The target is a DUF559 domain-containing protein from Rathayibacter, or possibly one domain of it.

Target sequence: MRVALVLAGVSGIEANVEIFHAGAFLGRVDLCIPSVRVIVEYHGDYHRVERDRWRRDRARIGRLRAAGYVVIELTGDDLADLPSVVAQVHAAIRR

Starting nanobody, numbered sequentially along the chain: QVQLVESGGGLVQAGGSLRLSCAASGYTSSIYAVGWFRQAPGKEREGVAAMRISDGKMLYADSVKGRFTISRDKGKNTVYLQMDSLKPEDTATYYCAASLRPSTDFIFSHWGQGTQVTVSS

In silico complex, binder last:
């Protein structure tokens, strides 16, 4: 995913980073484009302990959105269509 | 490239004090913020304190306000966390982290190996 975005000309990508906003730690994210406040999160296919993780992910994503980030949430189906992922990121950057 | 090395961890009794150090090396002029994080066994990592390098603005988690102080030695590329009035719940591995991007948010992407702090009752 990150490589596809870089090859499509997306610059300033930070991976696996912790975000601090307005005096608060918001959490770790998979990919962040800080200059345009875009976050890309991948949610892997997950079966057994997913409820607690899902709730924590929802709370974390809620905090990120409240801080003004556009959060793009991707699943395995999205990774099978990397051009569509690139288009979503470009649309979020242009918003 | 930036490398961060923590030191100063150890075992201390409740009410005691420790001073953690974070020595930065490599392209240290690219550091825009430094932070301290901690992780106790079975818990998620949490932010403890942060400092913006340009103006020295300091921020603290509520759980440590008034007890912990972040500071910097401008000449030595070293950041400190003074931990006073330590409690058993402060027991954790403490990590130094750096943000290498000029941004209104701090984006912590570079990490040290961690130093253990154990506070006994």
């Amino acid at each position: 995913m990150r490589v596809a975005l870089v090859l499509a000309g997306v610059s300033g990508i930070e991976a696996n980073v912790e975000i601090f906003h307005a005096g608060a730690f918001l959490g770790r994210v998979d990919l962040c484009i800080p200059s345009v406040r875009v976050i890309v999160e991948y949610h892997g296919d997950y079966h057994r302990v997913e409820r607690d993780r899902w709730r924590r992910d929802r709370a974390r994503i809620g905090r990120l959105r409240a801080a003004g980030y556009v959060v793009i949430e991707l699943t395995g189906d999205d990774l099978a269509d990397l051009p569509s992922v690139v288009a979503q990121v470009h649309a979020a950057i242009r918003r | 490239q930036v490398q961060l090395v923590e030191s100063g961890g150890g075992l201390v009794q409740a009410g005691g004090s420790l001073r953690l150090s974070c020595a930065a090396s490599g392209y240290t002029s690219s550091i825009y913020a430094v932070g301290w994080f901690r992780q106790a066994p079975g818990k998620e990592r949490e932010g403890v304190a942060a400092m913006r390098i340009s103006d020295g603005k300091m921020l603290y988690a509520d759980s440590v306000k008034g007890r912990f102080t972040i500071s910097r030695d401008k000449g030595k590329n070293t950041v400190y966390l003074q931990m006073d009035s330590l409690k058993p719940e402060d027991t954790a591995t403490y990590y130094c982290a750096a943000s290498l991007r000029p941004s209104t948010d701090f984006i912590f992407s570079h990490w040290g190996q961690g130093t253990q702090v154990t506070v006994s009752s």

All structures and binding effects here are computational predictions, with no experimental measurement behind them.

We begin with two binder mutations, leucine 59 to valine in CDR2 and arginine 101 to valine in CDR3. Leu59 packs against the target's Phe20 and Gly23, while Arg101 forms a salt bridge with Glu14 and rests on Pro34. When these mutations are introduced, predicted binding improves, and the variant becomes the parent sequence, the best design so far on which we build.

Val59 keeps only the Phe20 contact, Val101 packs on Glu14 and Pro34, and the binder's Asp105 now touches Phe20. The salt bridge seems dispensable, perhaps because exposed ion pairs gain little over being solvated, but we cannot credit either mutation separately.

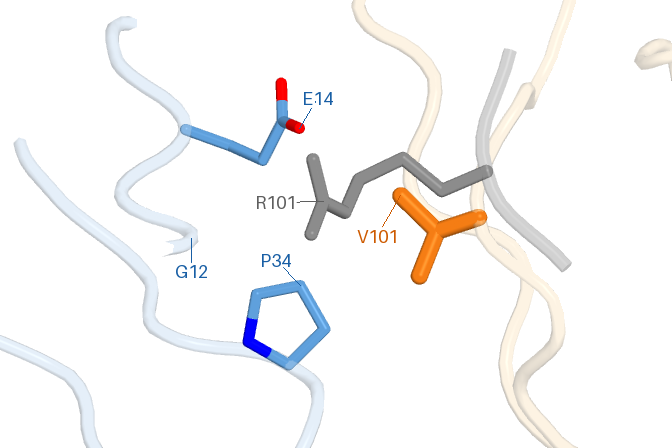
Arginine 101 to valine is shown beside the target's Gly12, Glu14 and Pro34, with the old side chain gray, the new one orange and target residues blue. Throughout, dashed lines are the polar contacts of just the one model drawn; the description keeps to bonds found in a majority of the models.

Next come valine 59 to isoleucine and, in CDR3, isoleucine 107 to proline and serine 109 to glycine. Val59 touches the target's Phe20, Ile107 lies against Glu14, Val17, Ile19 and Pro34, and Ser109 grazes Glu14 and Val17. This set falls far short of the parent sequence in predicted binding and is dropped. No reliable bound arrangement emerges. Proline restricts the backbone and glycine loosens it, so either could disturb this stretch of CDR3.

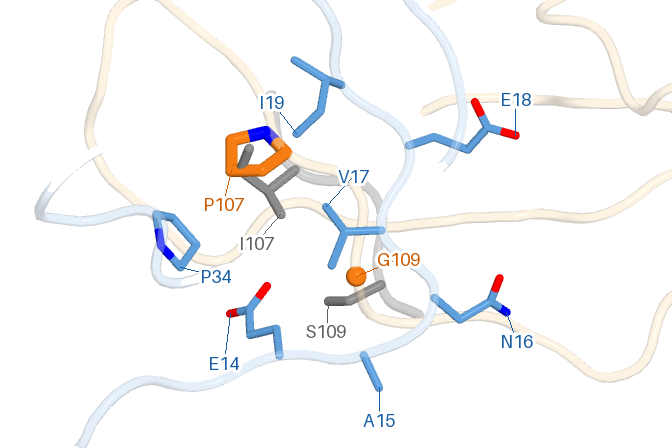
Isoleucine 107 to proline and serine 109 to glycine appear with target residues Glu14 through Ile19 and Pro34.

Now take serine 103 to threonine and phenylalanine 106 to methionine, both in CDR3. Ser103 has no steady partner, whereas Phe106 packs on the target's Phe20 and shares a backbone hydrogen bond with it. The variant's computed affinity is higher than that of the parent sequence, so both mutations carry forward.

Met106 preserves the packing and the hydrogen bond, so an aromatic ring appears unnecessary here. Thr103 reaches the target's Pro34, while the binder's Val101 loses touch with Glu14. Threonine's extra methyl group plausibly suits the nonpolar proline ring, although methionine may also contribute.

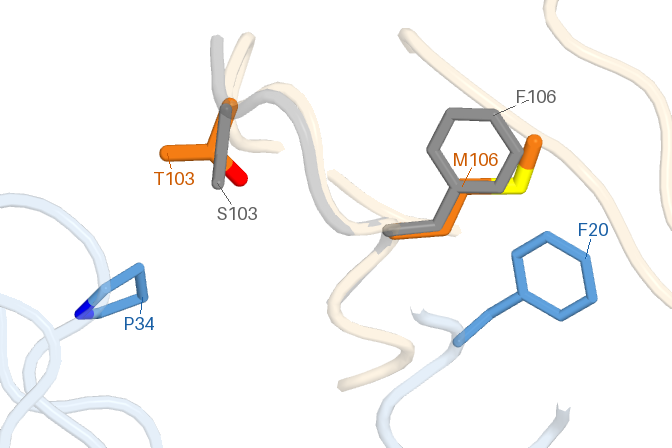
Phenylalanine 106 to methionine and serine 103 to threonine are drawn with the target's Phe20 and Pro34.

Consider methionine 106 to serine with phenylalanine 108 to glycine. These CDR3 residues bond backbone to backbone with a target strand, at Phe20 and Glu18 respectively, and Met106 also packs on Phe20. The mutations greatly weaken predicted binding and are discarded. The model finds no convincing placement. Although the backbone groups remain, large side chains probably help to hold and shield them, and glycine favors strand geometry poorly.

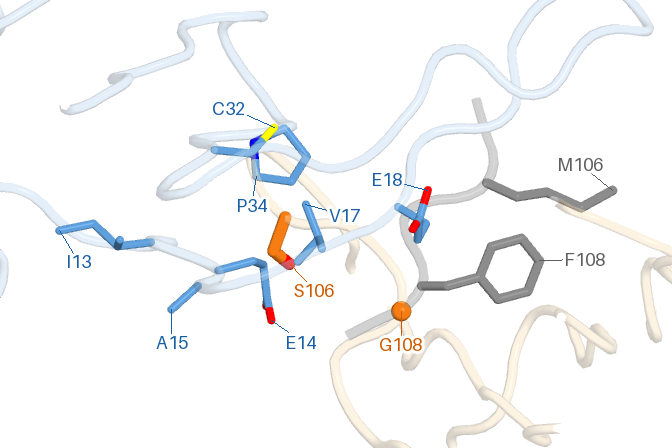
Phenylalanine 108 to glycine and methionine 106 to serine are overlaid on the earlier design's pose, near target residues including Val17, Glu18 and Pro34.

The next variant combines methionine 58 to threonine and valine 59 to proline in CDR2 with serine 99 to aspartate in CDR3. Only Val59 has a steady target contact, with Phe20. Modelled in complex, the variant is seemingly a stronger binder, and it becomes the parent sequence.

Pro59 still packs on Phe20, and neither Thr58 nor Asp99 engages the target. Elsewhere, the binder's Ala50 gains packing on Phe25 and its Arg45 a hydrogen bond to Asn16. Less favorably, its Ile107 leaves Val17 and its Glu44 approaches the like-charged Asp57. The nanobody may be settling slightly differently, but no mutation is isolated as the cause.

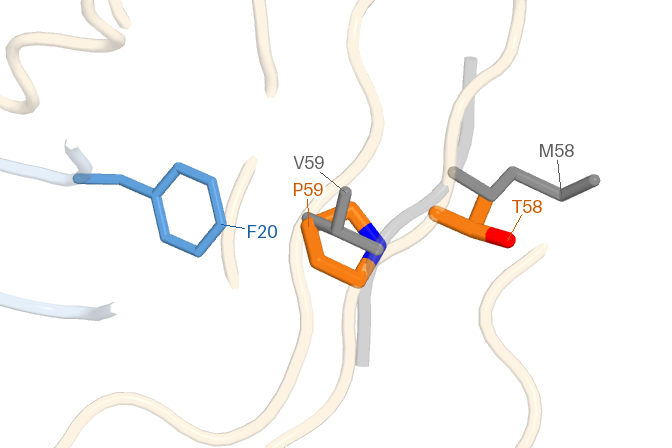
Valine 59 to proline and methionine 58 to threonine are shown with the target's Phe20.

We turn to valine 34 to isoleucine in the binder's CDR1 and threonine 104 to serine in CDR3. Val34 has no steady target contact, and Thr104 just brushes Arg37. The variant is expected to keep about the same affinity, so the parent sequence stays. Ile34 remains off the interface and Ser104 still brushes Arg37, suggesting that a methyl group more or less matters little here.

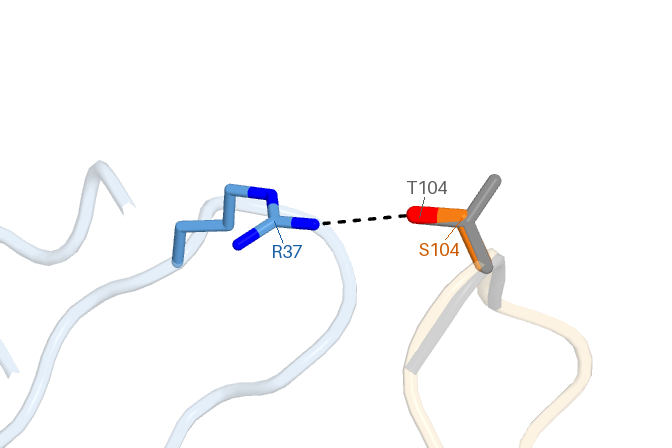
Threonine 104 to serine appears beside the target's Arg37.

Valine 34 to isoleucine and threonine 104 to serine are then joined by isoleucine 53 to leucine in CDR2. Of the old residues, only Thr104 reaches the target, lightly, at Arg37. With these introduced, predicted binding is essentially unchanged, and none is retained. Ser104 keeps the light touch, while Ile34 and Leu53 find no partner, as is reasonable for conservative changes outside the interface.

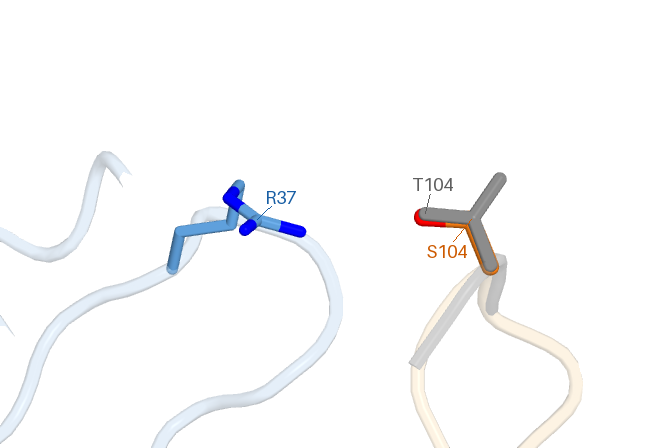
Threonine 104 to serine is drawn in this variant with the target's Arg37.

Another variant pairs isoleucine 53 to leucine with proline 102 to arginine in CDR3. Neither old residue steadily contacts the target. This pair roughly matches the parent sequence in predicted binding and is not adopted. Neither new residue makes a lasting contact, so even the added charge probably has nothing to act on.

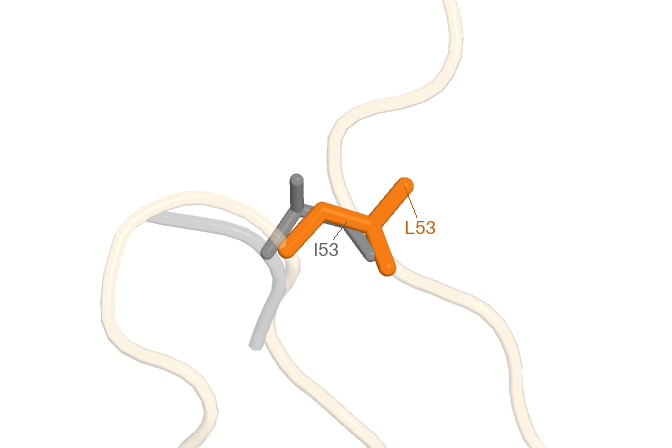
Isoleucine 53 to leucine is shown, with no target residue near enough to draw.

Now consider isoleucine 107 to phenylalanine and serine 109 to aspartate. In the parent sequence, Ile107 packs on the target's Ile19 and Pro34, and Ser109 lies against Glu14 and hydrogen-bonds to it. Computed affinity is much lower, and the variant is set aside. No dependable complex is predicted. The ring may crowd the space that isoleucine fills, and aspartate may repel Glu14.

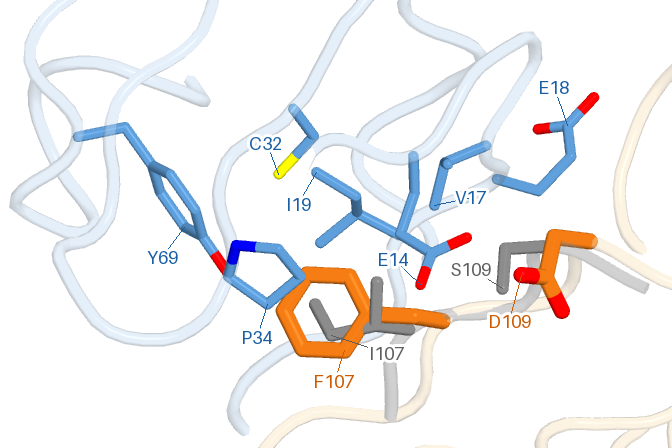
Isoleucine 107 to phenylalanine and serine 109 to aspartate appear among target residues including Glu14, Ile19 and Pro34.

Next, aspartate 105 to leucine in CDR3 accompanies isoleucine 107 to proline. Asp105 hydrogen-bonds to the target's His21 and Tyr69, packs on His21 and forms a salt bridge with Arg37, while Ile107 covers Ile19 and Pro34. The mutations sharply weaken predicted binding and are not kept. The binder's position becomes uncertain. Leucine cannot supply aspartate's polar interactions, but proline could also be responsible.

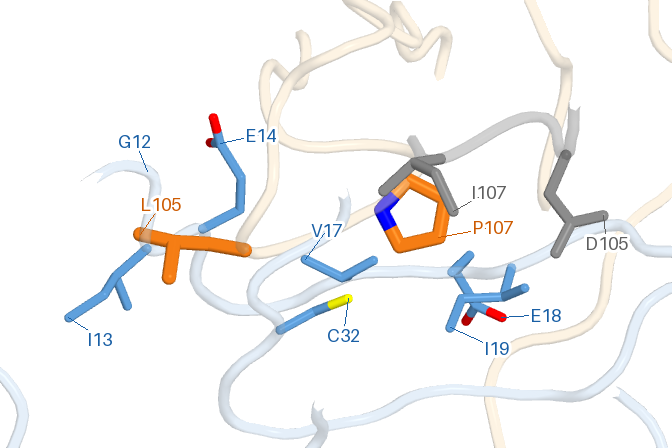
Aspartate 105 to leucine and isoleucine 107 to proline are overlaid on the earlier design's pose, near target residues including Glu14, Val17 and Ile19.

Aspartate 105 to glycine and serine 109 to glutamate alter the residues facing the target's His21, Arg37 and Tyr69 on one side and Glu14 on the other. In the model, this variant is seemingly a far weaker binder, so the parent sequence stands. There is no trustworthy pose to inspect. Losing a carboxylate beside arginine and adding one beside glutamate are both plausible penalties.

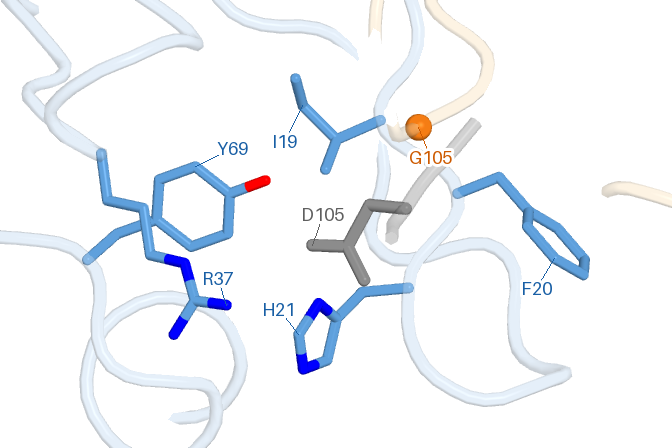
Aspartate 105 to glycine is shown with the target's Ile19, Phe20, His21, Arg37 and Tyr69.

Aspartate 105 to glycine is also tried with serine 109 to tyrosine, again replacing the partners of the target's His21, Arg37, Tyr69 and Glu14. The variant is expected to lose much of its affinity and is dropped.

Gly105 only grazes Phe20 and Arg37, while Tyr109 packs on Glu14, Val17 and Pro34. The binder gains contacts from Val101 to Ser35, Thr104 to Arg37 and Ile107 to Tyr69, but loses its Glu44 salt bridge to Arg56 and its Thr103 packing on Pro34. The new contacts apparently cannot make up for the lost ones.

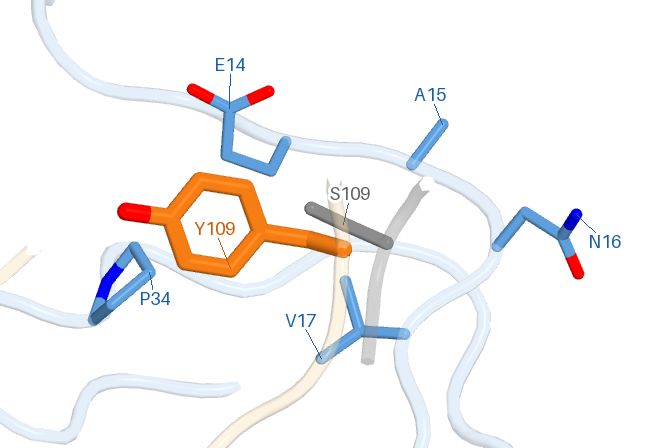
Serine 109 to tyrosine is drawn with the target's Glu14 through Val17 and Pro34.

Now take aspartate 105 to valine and serine 109 to valine, at the same polar contacts with the target's His21, Arg37, Tyr69 and Glu14. When both are introduced, predicted binding is greatly weakened, and we keep the parent sequence. No clear binding mode appears. Valine's side chain cannot hydrogen-bond, so it may leave these target groups unsatisfied.

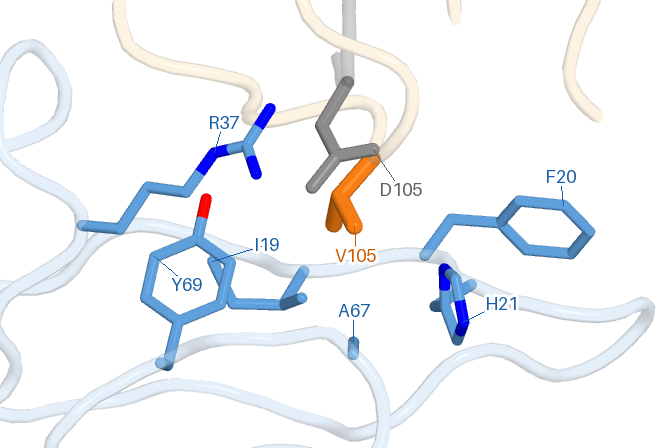
Aspartate 105 to valine appears among target residues including His21, Arg37 and Tyr69.

Proline 59 to tryptophan, aspartate 105 to glutamine and isoleucine 107 to leucine come together. Pro59 touches the target's Phe20, Asp105 engages His21, Arg37 and Tyr69, and Ile107 meets Ile19 and Pro34. The set performs far below the parent sequence in predicted binding and is discarded.

Trp59 still packs on Phe20, and Leu107 keeps isoleucine's contacts and adds Val17. Gln105 retains only the hydrogen bond to Tyr69. The binder also loses packing from Arg45 to Glu18 and from Thr103 to Pro34. Polarity without charge may be insufficient at position 105, though the other mutations cloud that inference.

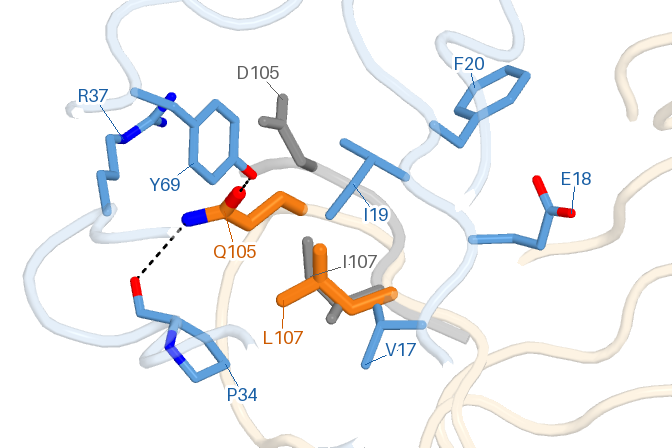
Aspartate 105 to glutamine and isoleucine 107 to leucine are shown with target residues including Ile19, Pro34, Arg37 and Tyr69.

Proline 59 to leucine and methionine 106 to leucine change residues that both pack on the target's Phe20, with Met106 also bonded to its backbone. Computed affinity is lower, so neither carries forward. The leucines preserve these interactions, but the binder's Ala50 loses Phe25. The local contacts alone do not explain the decline.

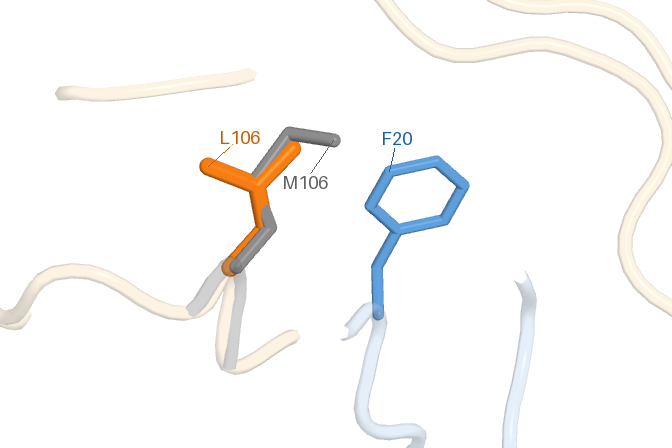
Methionine 106 to leucine is drawn beside the target's Phe20.

Proline 59 to leucine is next paired with valine 34 to isoleucine. Pro59 rests on the target's Phe20, and Val34 has no steady partner. The mutations weaken predicted binding, and the parent sequence remains.

Leu59 keeps Phe20 and Ile34 stays off the target. The binder's Ile107 regains Val17 and its Glu44 moves away from Asp57, but Ala50 again loses Phe25. Since Ile34 appeared harmless earlier, Leu59 is the likelier cause, perhaps because compact proline lets this face sit closer.

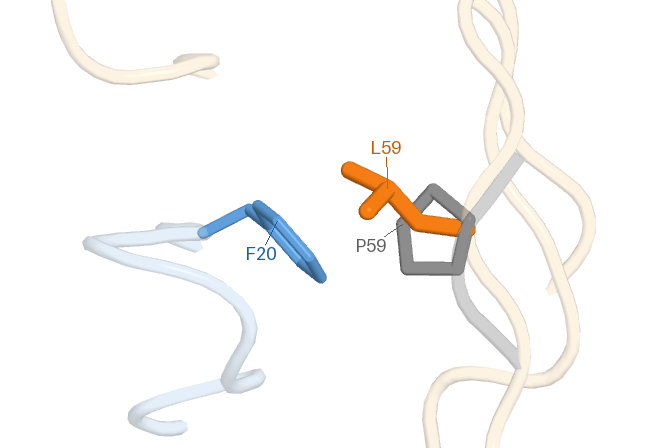
Proline 59 to leucine is shown against the target's Phe20.

Consider proline 59 to tyrosine with phenylalanine 108 to histidine. Pro59 contacts the target's Phe20, while Phe108 packs on Glu18 and bonds to its backbone. The modelled variant is seemingly a much weaker binder and is not adopted. The nanobody takes a different pose, with Tyr59 on Val6, Leu7 and Gly9 and His108 lacking a steady contact. Added bulk at 59 or greater polarity at 108 could disfavor the original arrangement.

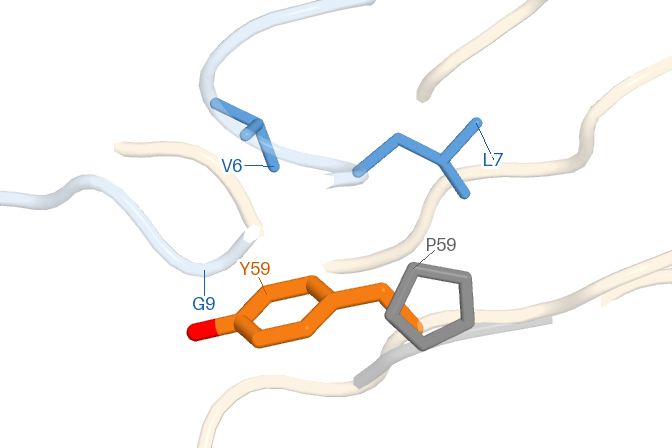
Proline 59 to tyrosine is shown with the target's Val6, Leu7 and Gly9, the old binder overlaid on the new pose.

The best design overall carries Thr58, Pro59, Asp99, Val101, Thr103 and Met106. It is predicted to bind far better than the starting nanobody, with moderate confidence in its interface.

Final sequence: QVQLVESGGGLVQAGGSLRLSCAASGYTSSIYAVGWFRQAPGKEREGVAAMRISDGKTPYADSVKGRFTISRDKGKNTVYLQMDSLKPEDTATYYCAADLVPTTDMIFSHWGQGTQVTVSS

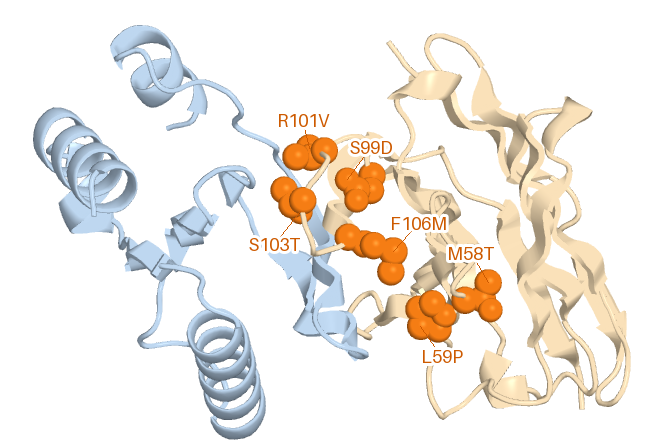
The whole final complex shows the target in pale blue and the binder in pale orange, with side chains that differ from the start as orange spheres.

For this target, the predictions favor a CDR3 that pairs with the strand bearing Glu18 and Phe20, using large nonpolar residues such as Met106 and Phe108, with Ile107 against Ile19 and Pro34. They favor aspartate at 105 for the target's His21, Arg37 and Tyr69, and a small hydroxyl side chain at 109 for Glu14. Every variant altering 105, 107, 108 or 109 fares far worse in the model, though always with more than one mutation present.

Around this core, modest side chains suit the modelled interface: Val101 and Thr103 on the target's Pro34, Pro59 on Phe20 and Ala50 on Phe25. The framework contributes Phe37 on Glu18 and Phe25, Arg45 and Trp111 on Asn16 and Glu18, and Glu44 opposite Arg56. Binder positions 34, 53, 102 and 104 seem to tolerate the changes tried. The predictions argue against removing the charge at 105, placing an acid at 109, putting proline or glycine within 107 to 109, and adding bulk at 59.